# Editing a helical minibinder against an Imm63 family immunity protein

The starting design is a 63-residue minibinder of three helices, modelled with its third helix lying across the target, an Imm63 family immunity protein from Clostridium. Binding has not been measured, and every structure and outcome here comes from prediction.

Target sequence: MKIYNIDEIYTEVISLLRMTKIFDLDEHTKIVSNTIYSTMHYDMNPYLVVENEYILRVNERGNIIIEYRTKDIDEALYWILSEISWNISCKVINGDNDWKIQNSNRKTLVEKLFKDICYKYYDWYKRDRNIFNFNNSDFYNS

Starting design: SLKKMVEELKEETKDDPELKKMYEYLEELYDSAEENKDYSDEMMNRIKRQADYIIDQIEKREQ

Predicted complex (target, then binder):
């Protein structure tokens, strides 16, 4: 099974996001490149490492608290799209609303983004909609 | 506002030791941003992420 390199992942992510009504090539492409190519990983931010397989990670205070390894490109794309979509939602959802309302609106926006991309990722997002419910047993394991 | 959000989460997390630890990190991020005048998108997203994390954990415990 082919393991896509980071540039191929970037290209596929852009292609998928362009299927959505919310993605703006001029405004959001930097979010995509920063998320995929950054070597700096902040607490609770999902990131992707590509070696001979995809490594899905989250750190907390410098410690890896989630590490999931897969050869399934859909799991890798879903993982990194989740982070990118959240960052896009932070840019789109702003203003005077109460913080809990903003949180809810960001989740709704991300859910809509995945629905535009594909049914599989949309179902996974509904399962996983906050990062605390992520663990190795919750990912698509066969 | 961020200040109002931080004050509200302080009250909502004070009685649960695990939530309180999560809030203390949010407070650390917020205080650092205020001290350094760092209102970059990067720093604001870190604060938003931690706040969203706390809100999700509160909601989980209410289930």
């Amino acid at each position: 099974m082919k393991i896509y390199n980071i540039d191929e992942i970037y290209t596929e992510v852009i292609s998928l996001l362009r299927m959505t009504k919310i993605f703006d090539l001029d405004e959001h492409t930097k979010i995509v490149s920063n998320t995929i190519y950054s070597t700096m990983h902040y607490d609770m931010n999902p990131y992707l490492v590509v070696e001979n397989e995809y490594i899905l990670r989250v750190n907390e205070r410098g410690n890896i608290i989630i590490e999931y390894r897969t050869k399934d490109i859909d799991e890798a794309l879903y993982w990194i799209l989740s982070e990118i979509s959240w960052n896009i939602s932070c840019k789109v959802i702003n203003g005077d609303n109460d913080w809990k309302i903003q949180n809810s609106n960001r989740k709704t926006l991300v859910e809509k983004l995945f629905k535009d991309i594909c049914y599989k990722y949309y179902d996974w997002y509904k399962r996983d909609r906050n990062i605390f419910n992520f663990n190795n047993s919750d990912f698509y394991n066969s | 506002s961020l200040k109002k959000m931080v004050e509200e989460l302080k009250e909502e997390t004070k009685d649960d030791p695990e939530l309180k630890k999560m809030y203390e990190y949010l407070e650390e991020l917020y205080d650092s941003a205020e001290e350094n005048k760092d209102y970059s998108d990067e720093m604001m997203n870190r604060i938003k992420r931690q706040a969203d994390y706390i809100i999700d954990q509160i909601e989980k415990r209410e289930q």

Helix 3 runs from the target's Y42 loop, past its W86 and C90, to its N103, R106 and K107. Along the way, binder R49 forms a salt bridge with target E83, and binder D52, D56 and E59 pair with the target's R106 or K107. Helix 1 rests against target W99, while helix 2 reaches target D43 and R61.

## The flanks of the site

The first variant combines Y25→F and E28→Q in helix 2. Y25 hydrogen-bonds to target D43 and touches target R61, while E28 has no consistent partner. The pair is predicted to be harmless but no better, so the starting design stays. The binder repositions, and F25 lies against target M44 and Y140, which may compensate for losing the hydroxyl's bond.

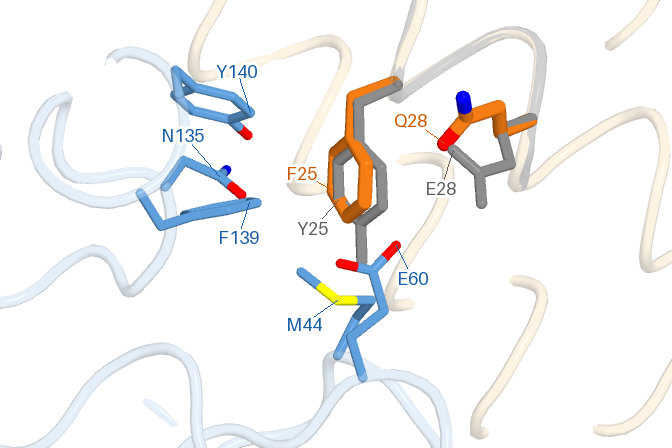
Y25→F and E28→Q near target M44, E60 and Y140, with the old binder laid onto the new pose, old side chains gray, new ones orange and target residues blue. The close-ups each come from a single predicted structure, whose polar contacts are dashed; a bond that most other predictions lack is treated as absent in the text.

D56→E lengthens an acid late in helix 3 that pairs with target K107 and touches target N130. The variant comes out far behind in the prediction, and the binder cannot be placed reliably. Since the charge is unchanged, the extra length is the likely problem.

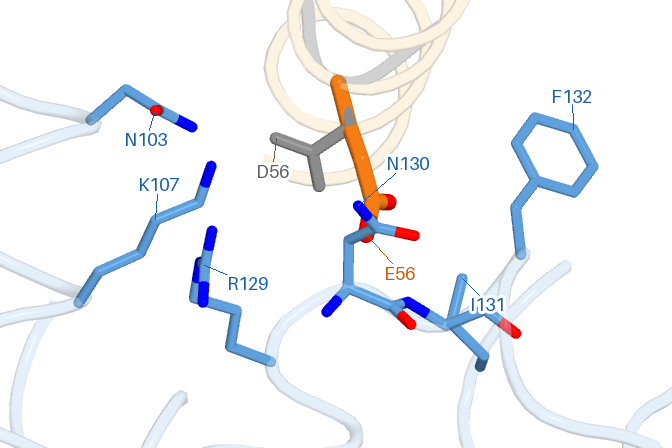
D56→E laid onto the earlier pose, near target N103, K107 and N130.

Near the start of that helix, E42→K reverses the charge of a residue that leans on target Y42 and hydrogen-bonds to it. The calculation strongly disfavors this edit and finds no dependable arrangement for the complex. Lysine cannot accept a hydrogen bond as glutamate can, which may cost the binder an anchor.

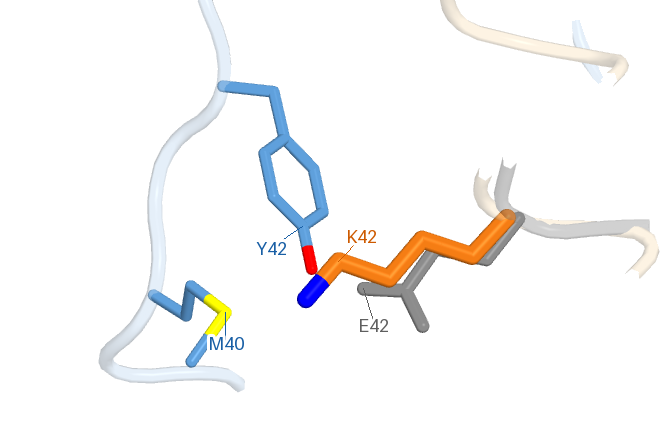
E42→K laid onto the earlier pose, beside target M40 and Y42.

The next variant joins E42→L, at that same contact with target Y42, to E12→K in helix 1, where E12 forms a salt bridge with target K100. Together they are predicted to be very harmful, leaving the binder's position uncertain. Leucine's side chain cannot hydrogen-bond, and K12 would face a like charge, so either edit could be responsible.

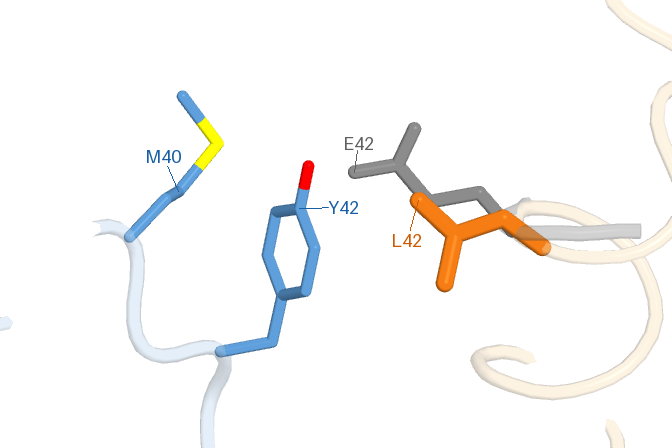
E42→L laid onto the earlier pose, beside target M40 and Y42.

M5→I alters a helix 1 residue resting on target W99, and comes with D56→E at the salt bridge to target K107. This variant falls far behind in the prediction, again without a trustworthy placement. D56→E does as much alone, so little can be learned about I5.

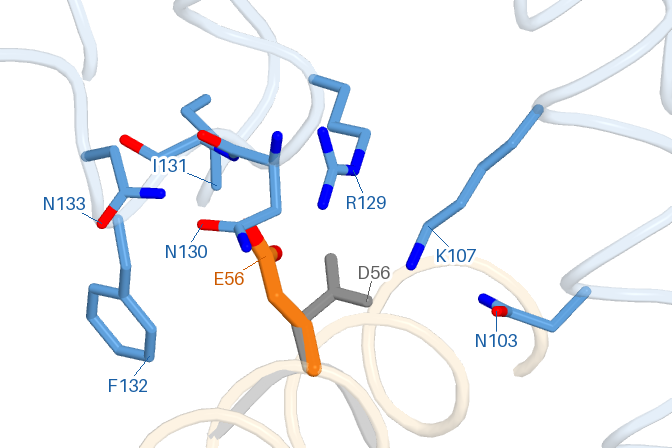
D56→E laid onto the earlier pose, near target K107, N130 and N133.

## Helix 3 and its neighbors around target W86 and W99

E28→D shortens the unpartnered acid in helix 2, while N45→R replaces a helix 3 residue that touches target W86 and C90 and hydrogen-bonds to target N87. The calculation disfavors the pair, and the complex is too uncertain for contacts to be read. A long, charged arginine may suit this partly nonpolar patch poorly, though its effect is not isolated.

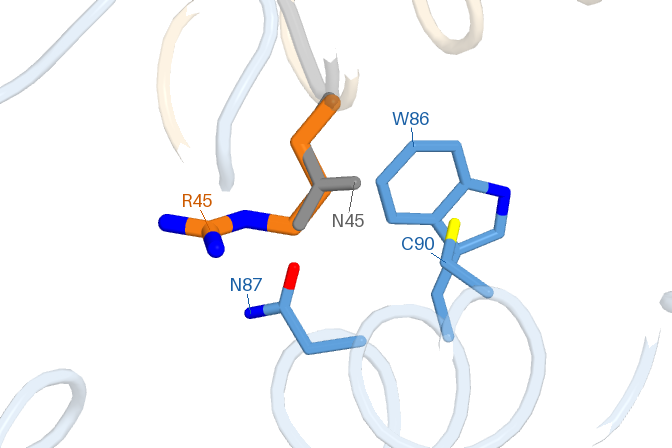
Binder N45→R laid onto the earlier pose, near target W86, N87 and C90.

R46→S puts a small polar residue in place of a helix 3 arginine lying against target Y42. It comes out ahead in the prediction and becomes the best design so far. S46 hydrogen-bonds to the backbone of target D43, and the binder resettles: its D38 bonds to target Y42 and its Y25 reaches target M44 and E60, although its R49 loses contact with target M44 and a bond to target N45. The shorter side chain probably lets the helix fit closer to this loop.

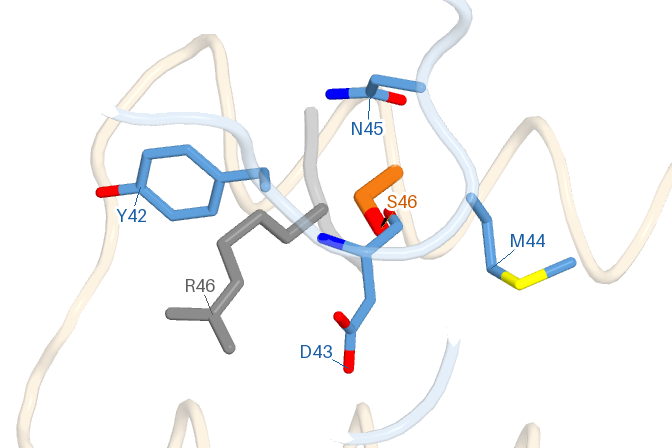
R46→S beside target Y42, D43, M44 and N45.

With S46 carried forward, K48→I replaces a helix 3 lysine that now touches target C90 and the like-charged target R106. The edit is predicted to be harmful. I48 contacts target W86 and C90, and removing the repulsion looks reasonable, so the contacts do not explain the result.

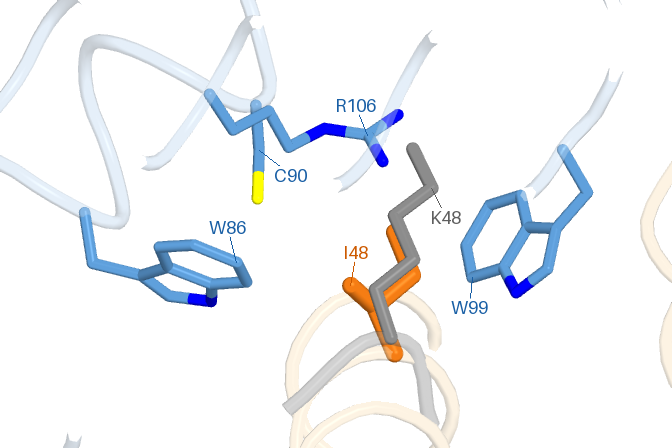
K48→I among target W86, C90, W99 and R106.

L9→F enlarges a helix 1 residue resting on target W99, and K60→E reverses a charge late in helix 3 that only grazes target R129. The variant comes out level in the prediction and is not kept. F9 still meets W99, while E60 has no lasting partner. Binder R49 regains target M44, but binder E12 loses its bridge to target K100, so gains and losses may cancel.

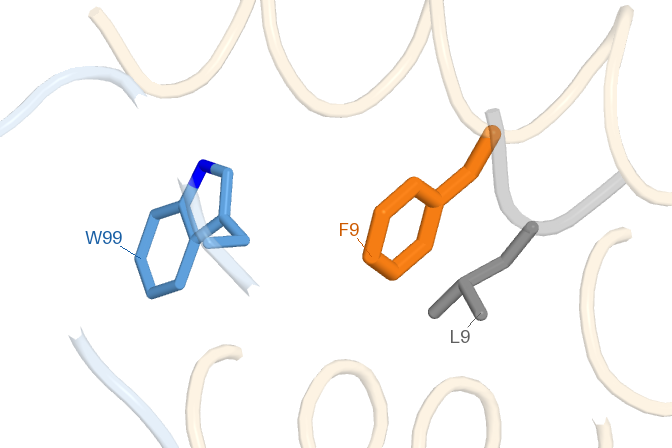
L9→F beside target W99.

K48→M puts a flexible, uncharged chain in place of the lysine beside target C90 and R106. It is predicted to be harmless, with no gain, and the best design so far stands. M48 keeps both contacts and adds target W99. An unbranched chain may fit this setting more easily than isoleucine, but removing the positive charge is apparently not enough to help.

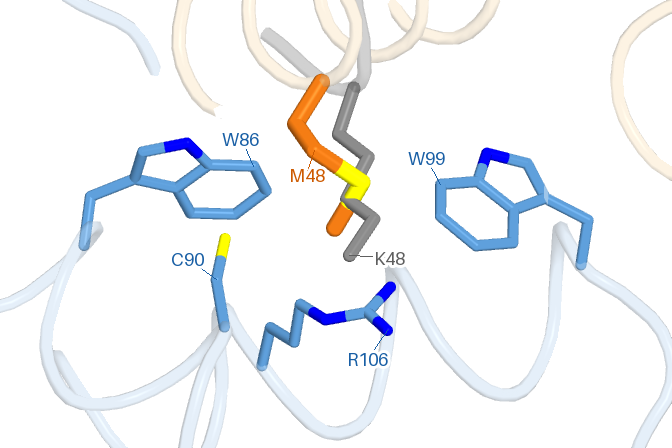
K48→M among target W86, C90, W99 and R106.

D56→E is now made in the S46 design, where D56 hydrogen-bonds to target N133. It comes out behind in the prediction. E56 touches and bonds to target N130 instead, again suggesting that the acid's reach matters here.

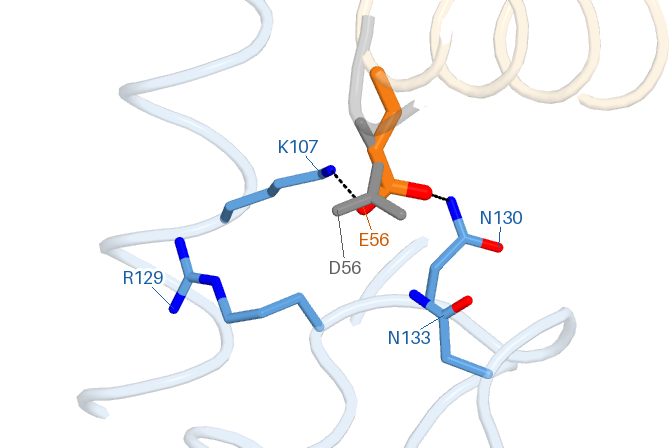
D56→E near target K107, R129, N130 and N133.

N45→F and K48→I come together in helix 3. Binder N45 hydrogen-bonds with target W86 and N87 and touches target C90, while K48 lies against target C90 and R106. The calculation favors the pair, and both edits join S46 in the best design so far. F45 covers target N87, C90 and K91, and I48 meets target W86, C90 and W99. Binder D41 also reaches target K91, and binder E42 bonds to target N34.

One helical turn apart, the new side chains plausibly form a continuous nonpolar surface around target C90. K48→I alone is disfavored in the same background, so adding F45 makes the difference, though whether F45 would help without I48 is untested.

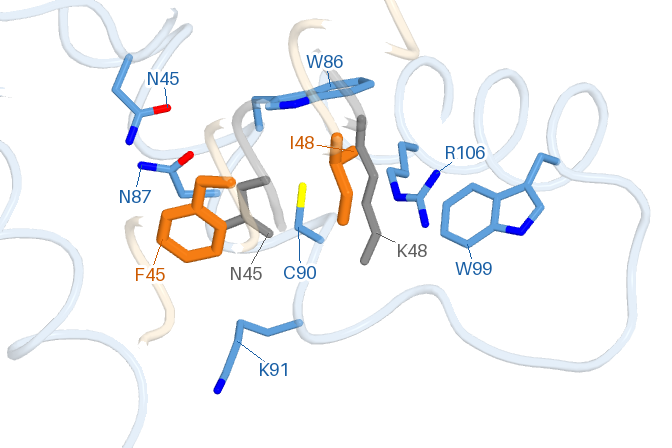
Binder N45→F and K48→I near target W86, N87, C90, K91 and W99.

Another turn along, D52→F replaces an acid that touches target W86, hydrogen-bonds to target N103 and now pairs with target K107. The prediction puts this variant far behind the best design so far. F52 contacts all three and target N130, but its ring can form neither the hydrogen bond nor the salt bridge. It likely covers polar groups while leaving them without a partner.

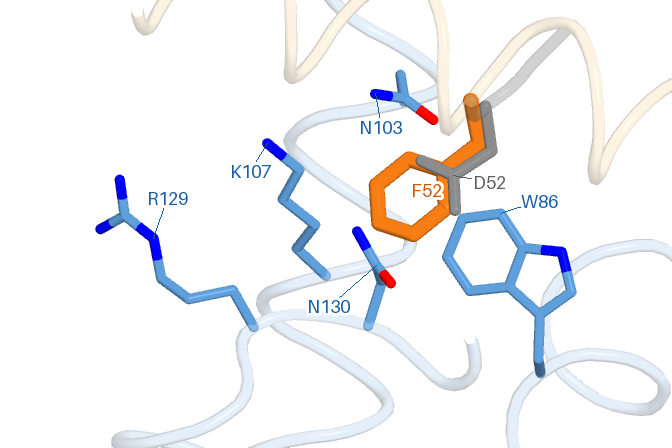
D52→F among target W86, N103, K107 and N130.

## The start of helix 3

D41→A removes a salt bridge to target K91, and M43→E puts an acid where methionine rests on target Y42. The combination is strongly disfavored by the calculation. A41 has no regular contact, while E43 stays against Y42. Binder F45 also loses target K91, and binder D38 loses its bond to target Y42. The cause could be the missing bridge, the new charge against an aromatic ring, or both.

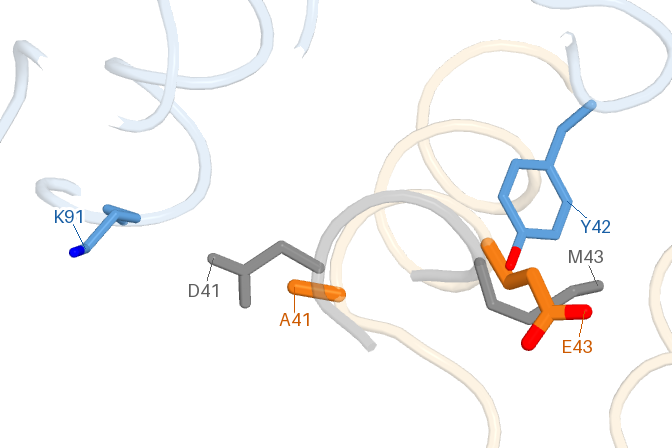
D41→A and M43→E with target K91 and Y42.

## The middle of helix 3

R49→A and Y53→V shrink two large side chains. R49 pairs with target E83 and touches target M44, P46, W86 and F132, while Y53 also leans on F132. The calculation rates the variant about even, and it is not carried forward. A49 retains target M44 and F132, and V53 meets target F132 and Y140. The remaining nonpolar contacts may suffice, which shows that a well-connected residue need not be essential in a prediction.

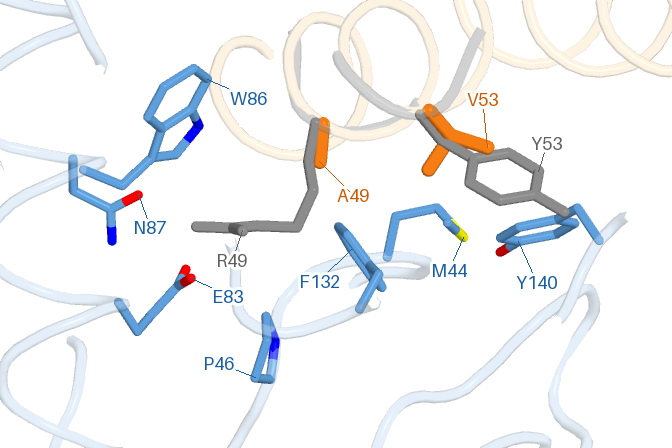
R49→A and Y53→V near target M44, E83, W86, F132 and Y140.

A51→G removes the methyl group of a residue with no consistent target contact in the best design so far. The edit is predicted to be helpful and is kept. G51 only brushes target W99, but binder V6 and L9 now rest on that ring, and binder M5 reaches target Q102. Binder E8 no longer sits near the like-charged target D98, although binder E12 loses its bridge to target K100 and binder D52 its bond to target N103. Glycine usually costs a helix some stability, but here it may make room for W99 to settle between helices 1 and 3.

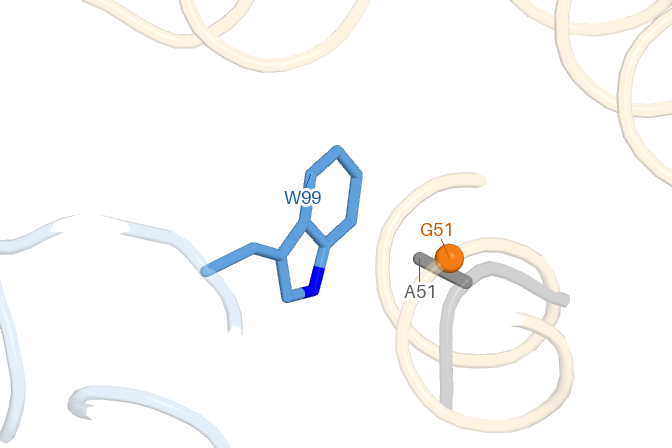
A51→G beside target W99.

## The whole interface

The best design overall carries N45→F, R46→S, K48→I and A51→G, and comes out far ahead of the starting design in the prediction, with a confidently modelled interface.

Final design: SLKKMVEELKEETKDDPELKKMYEYLEELYDSAEENKDYSDEMMFSIIRQGDYIIDQIEKREQ

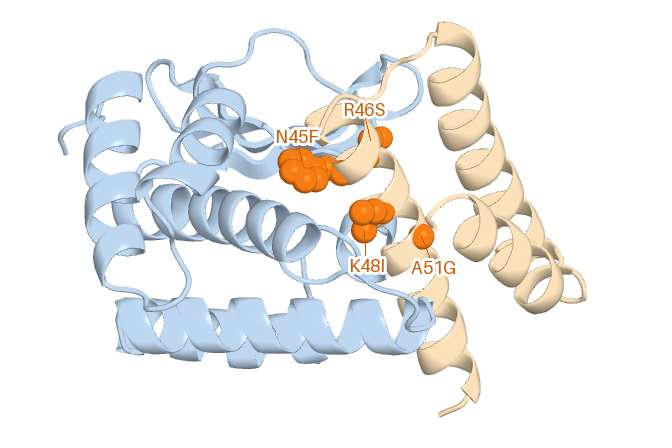
The final complex, with the target pale blue, the binder pale orange and the side chains that differ from the start as orange spheres.

Against this target, the predictions favor a helix whose chemistry changes along its length. Near the target's Y42 loop, they favor a small polar residue at binder position 46 that can reach the backbone. Around target W86 and C90, they favor an aromatic ring at binder position 45 together with isoleucine at 48. Target W99 is best accommodated by nonpolar binder residues L2, M5, V6, L9, L26 and I55, with glycine at 51 apparently leaving it space.

The predictions also favor keeping the binder's E42 beside target Y42, and its short acids D52 and D56 facing target N103, R106 and K107. Binder D41 and M43 are best retained, though their separate roles are unresolved, whereas Y25, R49 and Y53 tolerate the replacements tried. The binder edits to avoid, as modelled, are lysine at 42, isoleucine at 48 without F45, phenylalanine in place of the acid at 52, and a longer acid at 56.